Designing a minibinder against a host attachment protein

The surface this binder covers is mostly helical, with loops at its edges, and mixes nonpolar side chains with charged ones. It belongs to a host attachment protein from Gammaproteobacteria, possibly a single domain of it.

Target sequence: MAKIWILAAESSRAVIYAVESRVKPLKTVESFSHPEGRELEQDMISDRPGRAFDTTGLGGRHAMGKEVDPKRHEAQVFAKRLADRLDHGRTQGDFDQLMLVAPPAFLGLLRESLNDQTLKLVSQSVDKNLVQAGEQSIRDNLFA

Starting binder, a helical chain of 92 residues: QEKPFDLDDLEGLKRFAKYVKKVLKELEKRGDDELALWFVKRFYEKLLKRIKALEEGEEGEEGEEFLSLRRFAGRMSYQELIRFFERMLSSQ

Computed backbone of the complex, before any changes:
């Protein structure tokens, strides 16, 4: 009955794994992509924001020269999406125990986004970006 | 000794806040991890509000700042939280 899910995530990508036994490989449950959170994509687009040429109707801009310092990050949007998916899995009985693996800032956002019922199931957190490290690295960091 | 993070421990919170401020200043100086800077600044501000509430003798009601801090920290000790914030400085 001890069903374990592992969420390995960073601000633009995530994978949910299921651990159904200590001896079998991790099973991929679902993979996620959130390109808007990818910093590398930002670097590749080195233009000014498109809002600069779309000022016809507004008579101006909302802090265009400053780039509005967002009160809300795309990473927060993605963390909420992941938290909702985990809550759905919880209500379906898909796991009894949850482990979170994410870089520190994103892990913090995940924890803030989880409801109390799901957060209570988090038995371990690892503050590393292991999304692309493969399941063995994830096992080594969680089951050492 | 792994002392649990405790939102009613004024002196512990004050010591931790000094540490978090150092992390915040270093992130501001580097300027290369905007998400970490944004998160740590928000966390530091919530922590200061909690400290002020305790210093003024207000009850530890479940306000937005209190709940946010508790959800983030969970069952982590101060040492685990310190390591957590140190990892933000080593991400490159």
């Amino acid at each position: 009955m001890a069903k374990i899910w592992i969420l390995a995530a960073e601000s633009s990508r995530a994978v949910i794994y299921a651990v159904e036994s200590r001896v079998k490989p991790l099973k991929t449950v679902e993979s996620f992509s959130h390109p808007e959170g990818r910093e590398l994509e930002q670097d590749m687009i080195s233009d000014r924001p498109g809002r600069a040429f779309d000022t016809t109707g507004l008579g101006g801009r909302h802090a265009m020269g400053k780039e509005v310092d967002p009160k809300r990050h795309e990473a927060q949007v993605f963390a909420k999406r992941l938290a909702d998916r985990l809550d759905h899995g919880r209500t379906q009985g898909d796991f009894d125990q949850l482990m979170l693996v994410a870089p520190p800032a994103f892990l913090g956002l995940l924890r803030e986004s989880l409801n109390d019922q799901t957060l209570k199931l988090v038995s371990q957190s690892v503050d590393k970006n292991l999304v692309q490290a493969g399941e063995q690295s994830i096992r080594d960091n969680l089951f050492a | 000794q792994e002392k649990p993070f405790d939102l009613d421990d004024l002196e512990g919170l004050k010591r931790f806040a000094k540490y978090v401020k150092k992390v915040l200043k270093e992130l501001e100086k580097r300027g290369d991890d905007e998400l970490a800077l944004w998160f740590v600044k928000r966390f530091y501000e919530k922590l200061l509000k909690r400290i002020k509430a305790l210093e003024e003798g207000e009850e530890g009601e479940e306000g937005e700042e209190f709940l946010s801090l508790r959800r983030f920290a969970g069952r982590m000790s101060y040492q685990e939280l310190i390591r957590f914030f140190e990892r933000m400085l080593s991400s490159q």

All structures and outcomes here are computer predictions, and real binding may differ. Each round makes one or more swaps in the running best, initially the starting binder, and is compared with it. Swaps always name binder residues.

Round 1. Q: What does p.Leu35Phe/p.Val40Thr/p.Arg87Ser do? A: Computed binding stays about level, so the running best stands. In the binder's second helix, Leu35 rests on target Ala75 and Ala105, whereas the larger Phe reaches target Arg72, Ala105, Phe106 and Leu109. Position 40 makes no lasting contact. In the fourth helix, Ser87 still meets target Asp127 but lacks arginine's salt bridge. Gains and losses may cancel.

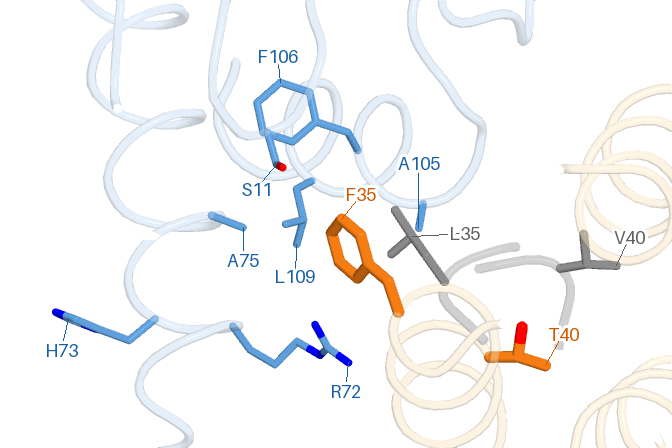
Binder swaps p.Leu35Phe/p.Val40Thr near target Arg72, Ala75, Ala105, Phe106 and Leu109, with old side chains gray, new ones orange and target residues blue. In every panel, a dashed line is a polar contact in that particular model; some don't hold up in repeat predictions, and the text doesn't count them.

Round 2. Q: How does p.Ser68Met, in the third helix, fare? A: It is predicted to be deleterious and is dropped. Serine only grazes target Glu112. Methionine lies against it, as binder Arg71 now does, while binder Lys46 loses its salt bridge there. More contact need not improve a design.

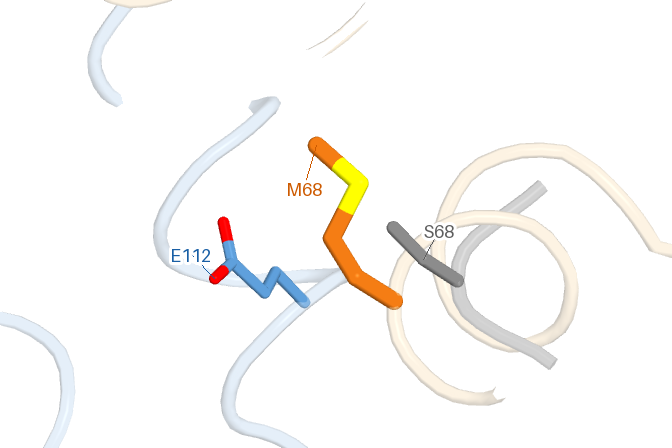
Binder swap p.Ser68Met beside target Glu112.

Round 3. Q: What follows from p.Glu34Gln/p.Lys46Arg/p.Arg71Glu? A: The variant is far less likely to bind, by the model, which cannot place it reliably. Glu34 sat near the like-charged target Asp69, while Lys46 and Arg71 formed salt bridges with target Glu112 and Asp116. An acid facing Asp116 is a plausible culprit, though the swaps are not separated.

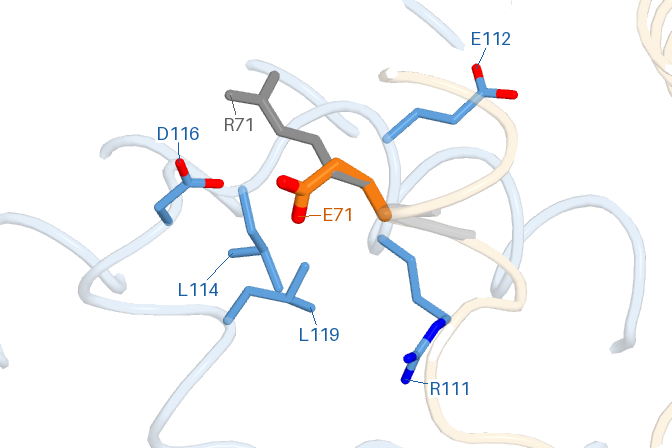
Binder swap p.Arg71Glu, overlaid on the earlier pose, near target Arg111, Glu112 and Asp116.

Round 4. Q: Does p.Lys22Arg, in the first helix, matter? A: It is predicted to be neutral and is not kept. Both side chains are positive, and neither holds on to the target. Elsewhere, binder Arg71 trades its bridge to target Asp116 for contact with Glu112.

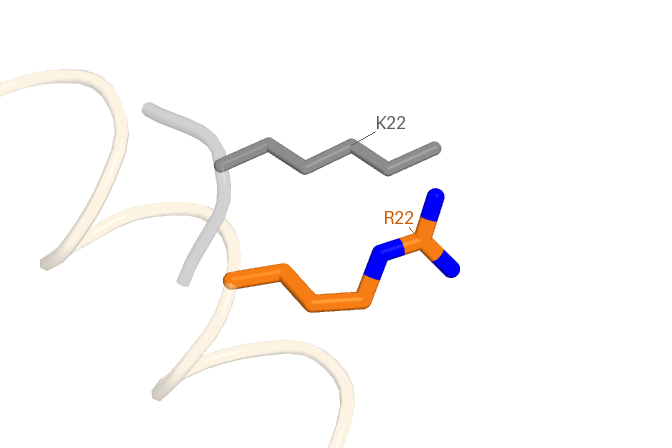
Binder swap p.Lys22Arg, with no target residue close enough to draw.

Round 5. Q: What about p.Arg42Ala/p.Phe84Lys/p.Arg87Trp? A: Computed binding goes down sharply, and no dependable complex emerges. The arginines had paired with target Glu112 and Asp127, and Phe84 had covered target Pro104 and Leu107. Losing those pairings or putting a charge on a nonpolar patch could each be costly.

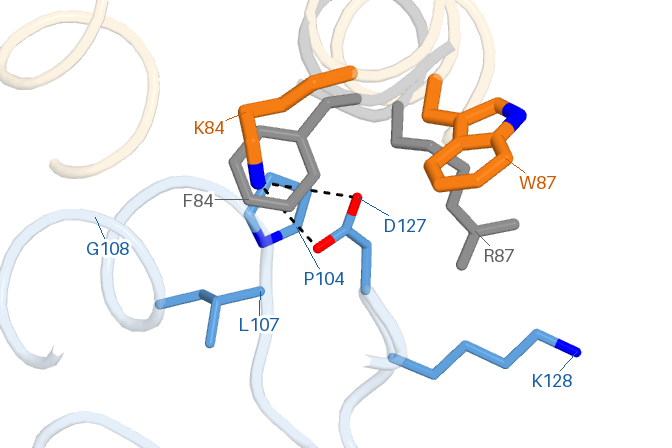
Binder swaps p.Phe84Lys/p.Arg87Trp near target Pro104, Leu107 and Asp127.

Round 6. Q: How does the model treat p.Glu34Val/p.Phe84Ile/p.Met88Gln? A: The set is predicted to be strongly deleterious, leaving the binder's position uncertain. Val34 removes an acid near target Asp69, but Phe84 and Met88 both leaned on target Pro104. Smaller isoleucine and polar glutamine may cover that nonpolar ring poorly.

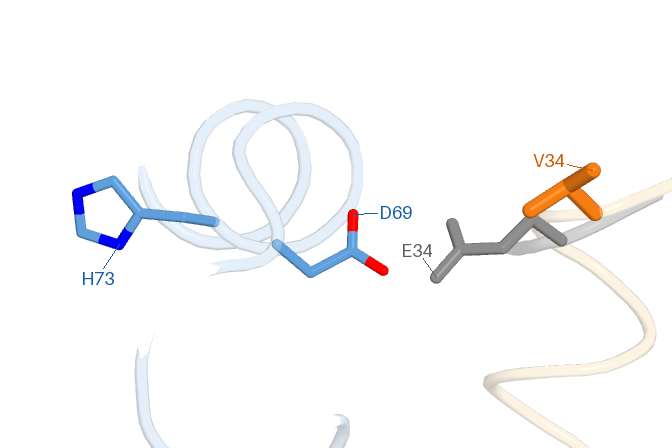
Binder swap p.Glu34Val near target Asp69 and His73.

Round 7. Q: What comes of p.Glu34Leu/p.Arg71Thr/p.Phe72Met? A: Computed binding falls steeply, with no trustworthy arrangement to inspect. Besides losing the acid at 34, the binder gives up the ring that lay over target Gly108 and the arginine that reached target Asp116. Short, uncharged threonine cannot form that salt bridge, which may contribute.

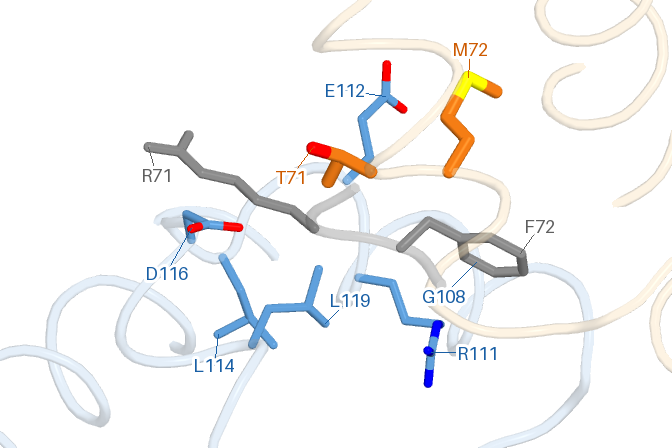
Binder swaps p.Arg71Thr/p.Phe72Met near target Gly108, Arg111, Glu112 and Asp116.

Round 8. Q: Does p.Leu47Ile, in the second helix, change anything? A: By the model, binding is about as likely as before, and the running best stays. The two side chains are similarly hydrophobic, and neither engages the target consistently.

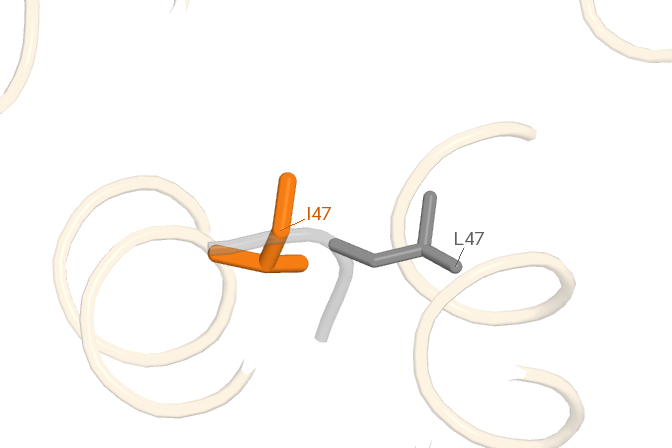
Binder swap p.Leu47Ile, with no target residue within drawing range.

Round 9. Q: What is the effect of p.Ala36Leu/p.Ser68Arg/p.Arg87Trp? A: The model finds the variant much less likely to bind and settles on no clear placement. Ala36 and Ser68 only brushed target Ala105 and Glu112, and both become bulkier. Trp87 cannot pair by charge with target Asp127. Any of these could be responsible.

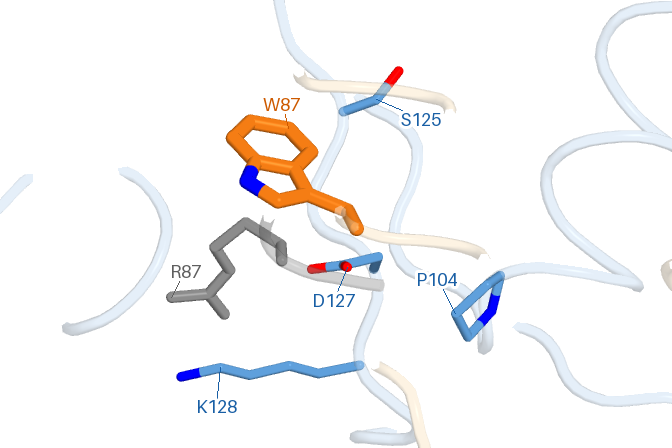
Binder swap p.Arg87Trp near target Pro104, Asp127 and Lys128.

Round 10. Q: What happens with p.Phe39Lys, in the second helix? A: Computed binding drops heavily, and the complex is no longer predicted with confidence. Phe39 lay across target Gly108, Leu109 and Glu112. Glycine has no side chain, so it leaves a flat spot that probably suits a broad ring better than a flexible, charged chain.

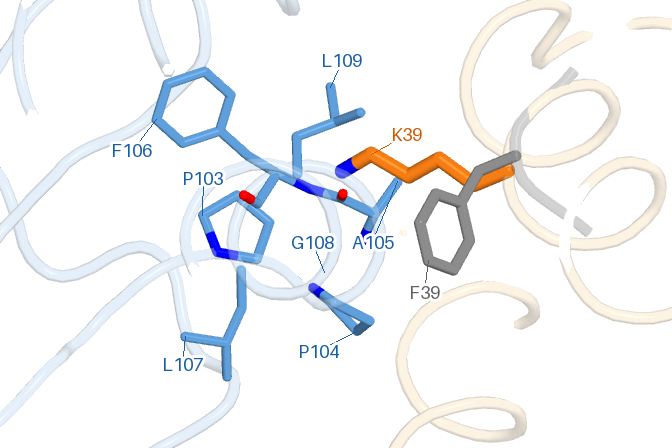
Binder swap p.Phe39Lys, overlaid on the earlier pose, near target Ala105, Gly108 and Leu109.

Round 11. Q: How does p.Ala36Leu do alone? A: It is predicted to be deleterious and is set aside. Leucine presses on target Ala105, which alanine only skimmed, but binder Met88 loses its contact with that residue. The larger side chain seems to displace a neighbour.

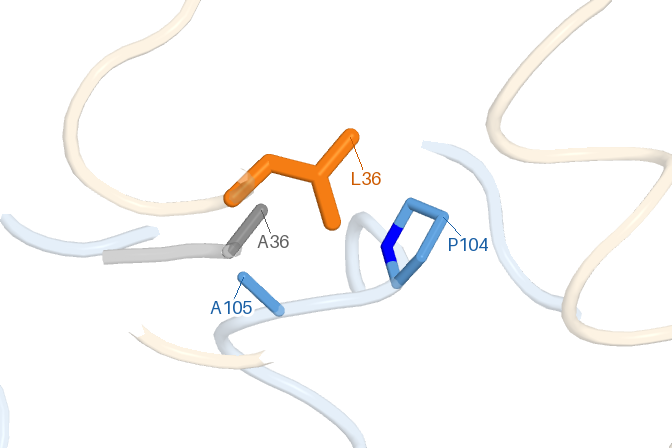
Binder swap p.Ala36Leu near target Pro104 and Ala105.

Round 12. Q: And p.Phe39Pro? A: This variant is far less likely to bind, by the model, and its placement is unreliable. Proline removes the ring from target Gly108 and Leu109, and it may also distort the binder's helix because it lacks a backbone amide hydrogen.

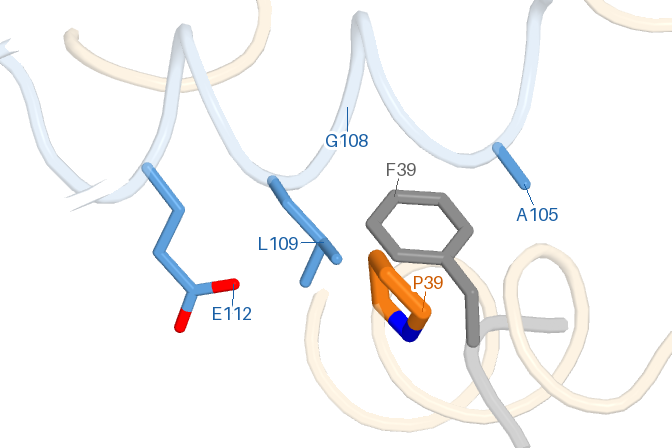
Binder swap p.Phe39Pro near target Gly108, Leu109 and Glu112.

Round 13. Q: Where does p.Phe39Leu/p.Arg42Asn/p.Phe84Trp lead? A: Computed binding goes down, so the running best is unchanged. Leu39 touches target Ala105 and Gly108 but lets go of Leu109 and Glu112, and Asn42 loses the bridge to target Glu112. Trp84 spreads further than phenylalanine, reaching target Gly108 and Asp127 and hydrogen bonding to the Pro104 backbone. Those gains apparently fail to cover the losses.

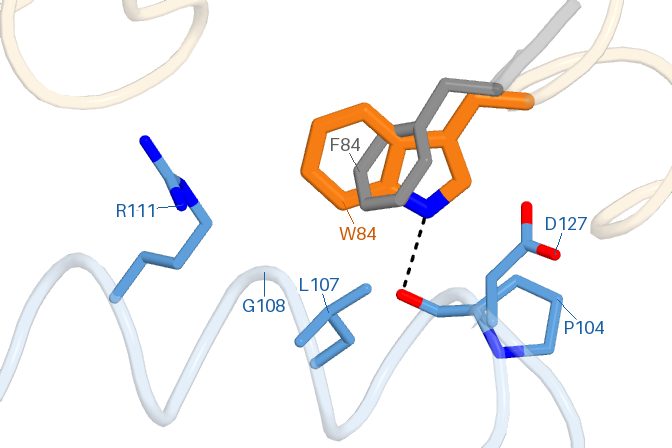
Binder swap p.Phe84Trp near target Pro104, Leu107, Gly108 and Asp127.

Round 14. Q: What does p.Arg87Tyr bring? A: The swap is predicted to be deleterious. Tyrosine stays against target Asp127 without the salt bridge, and binder Arg71 loses its bridge to target Asp116. Both bridges also vanish in the neutral round 1, so ring bulk may matter here as well as charge.

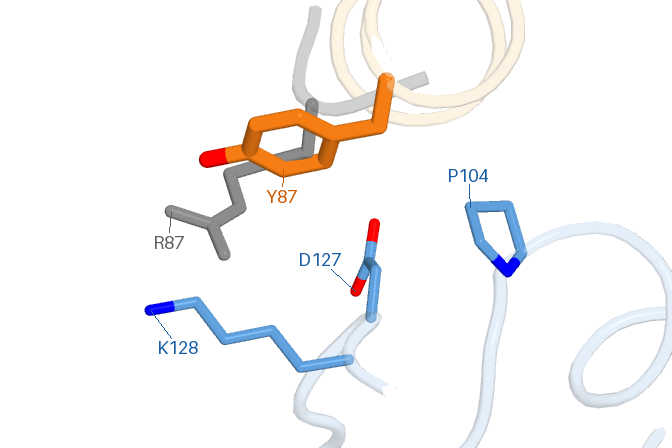
Binder swap p.Arg87Tyr near target Pro104, Asp127 and Lys128.

Round 15. Q: What results from p.Gly12Glu/p.Ser68Met/p.Phe72Asn? A: Computed binding goes up greatly, and this becomes the running best. Position 12 stays off the target, and Met68 settles against target Glu112. Phe72 lay on target Gly108 with a backbone hydrogen bond to Arg111; Asn72 touches both and hydrogen bonds to the Gly108 backbone. Binder Arg71 gains contact with target Arg111 and Glu112, bonding to the latter's backbone. Since Met68 alone was unfavorable, a small amide fitting the exposed backbone is an attractive explanation, but Asn72 is not tested separately.

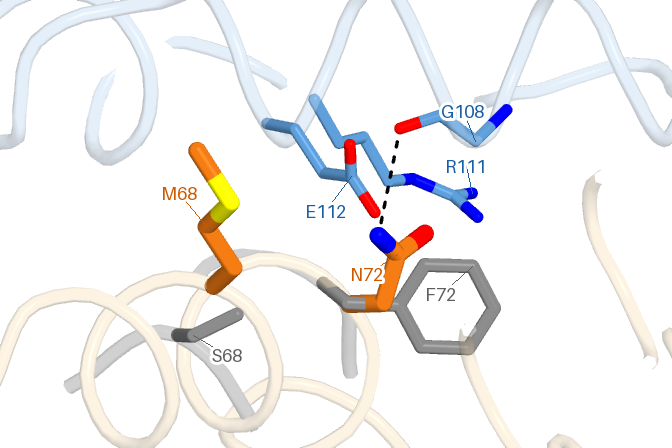
Binder swaps p.Phe72Asn/p.Ser68Met near target Gly108, Arg111 and Glu112.

Round 16. Q: What does p.Arg75Val, in the third helix, do to this design? A: It is predicted to be beneficial and is carried forward. Arginine lay on target Leu119 and hydrogen bonded to the Val122 backbone, whereas valine only brushes target Arg111 and Leu119. Binder Asn72 gains a hydrogen bond to target Arg111, though binder Glu34 loses a bridge to target Arg72. Removing a long, positive neighbour may let Arg111 settle.

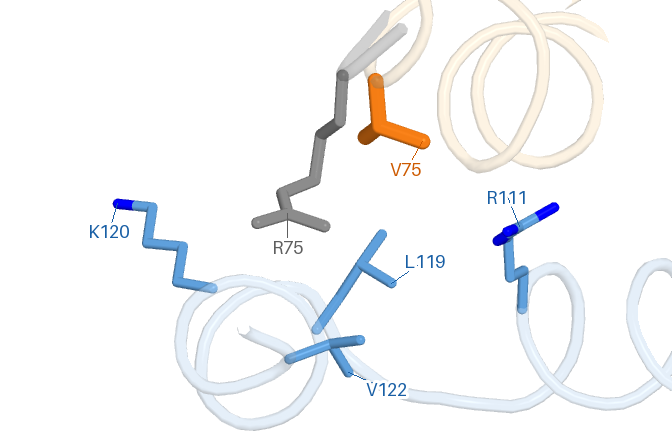
Binder swap p.Arg75Val near target Arg111, Leu119 and Val122.

Round 17. Q: How does p.Arg71Tyr compare? A: Binding becomes far less likely, by the model, and the swap is discarded. Tyrosine keeps contact with target Arg111, Glu112 and Leu119 and hydrogen bonds to Asp116. However, arginine's salt bridge to Asp116 is gone, along with its bonds to the Glu112 and Leu114 backbone. Binder Lys46 also loses its bridge to target Glu112. This site appears to need arginine's combination of charge and hydrogen bond donors.

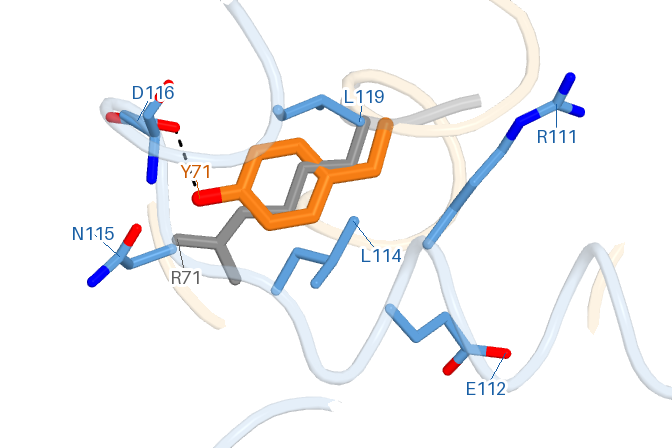
Binder swap p.Arg71Tyr near target Glu112, Leu114, Asp116 and Leu119.

Round 18. Q: What about p.Glu34Asn? A: Computed binding hardly moves, and the running best is retained. Glutamate only grazes target Glu39, and asparagine is similarly peripheral, also skimming target Arg72. Binder Asp33 gains a salt bridge to that arginine while binder Lys46 loses its own to target Glu112, perhaps an even trade.

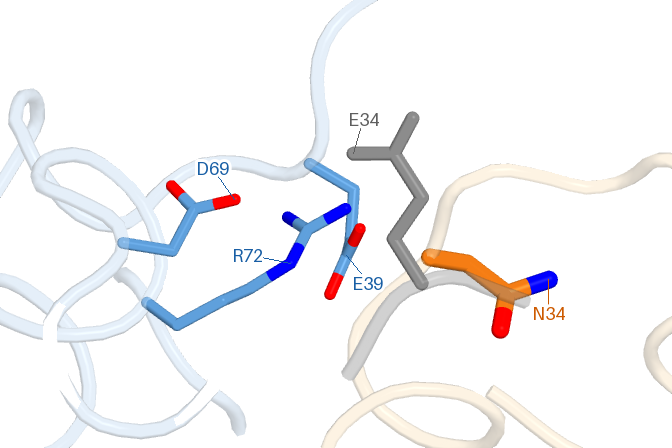
Binder swap p.Glu34Asn near target Glu39, Asp69 and Arg72.

Round 19. Q: What is the outcome of p.Asn72His/p.Val75Thr/p.Arg87Lys? A: The set is predicted to be strongly deleterious and is not kept. His72 preserves the bond to the target Gly108 backbone but loses the one to Arg111, which Thr75 now supplies. Lys87 keeps the bridge to target Asp127 without arginine's backbone bond, and binder Lys46 lets go of target Glu112. These modest shifts do not clearly explain so large a fall.

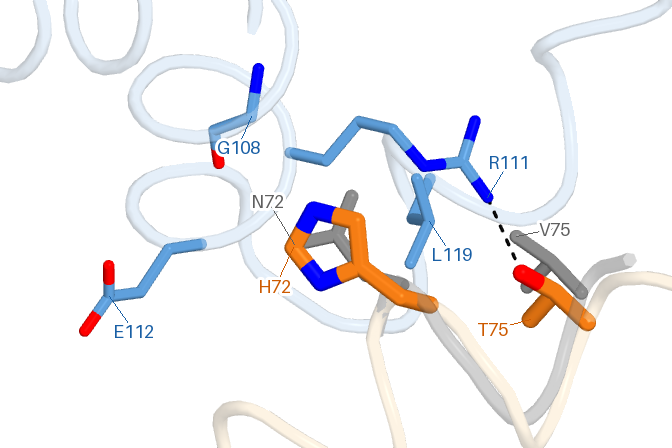
Binder swaps p.Asn72His/p.Val75Thr near target Gly108, Arg111 and Leu119.

The best design overall comes from round 16 and carries p.Gly12Glu/p.Ser68Met/p.Phe72Asn/p.Arg75Val. It is far more likely to bind than the starting binder, by the model, and its interface is predicted with confidence.

Final sequence: QEKPFDLDDLEELKRFAKYVKKVLKELEKRGDDELALWFVKRFYEKLLKRIKALEEGEEGEEGEEFLMLRRNAGVMSYQELIRFFERMLSSQ

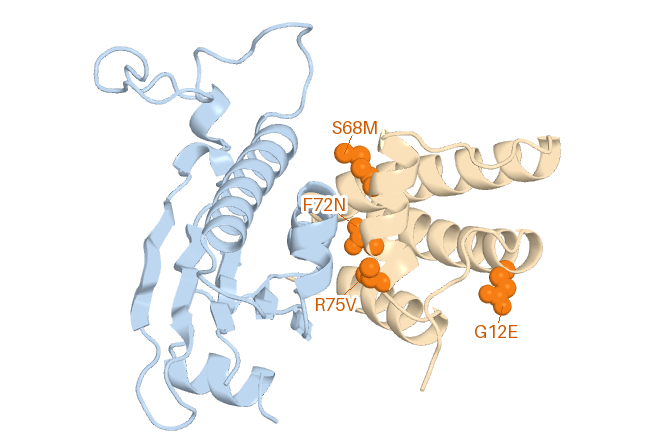
The final complex, with the target pale blue, the binder pale orange and side chains that differ from the start as orange spheres.

The predictions favor nonpolar cover for the target's Pro104, Ala105, Gly108 and Leu109. Binder Phe39 has the most direct support, while Leu35, Trp38, Phe84 and Met88 complete the patch in the model. Around it they favor positive side chains facing the target's acids: Arg42 and Lys46 at Glu112, Arg70 and especially Arg71 at Asp116, and Arg87 at Asp127. Near target Gly108 and Arg111, they favor compact residues, with Val75 beside a hydrogen-bonding Asn72, although the asparagine's benefit is seen only together with Glu12 and Met68.

The predictions disfavor lysine or proline at binder position 39, leucine's bulk at 36, and tyrosine in place of arginine at 71 or 87. Conservative swaps at 22, 34 and 47 make little computed difference.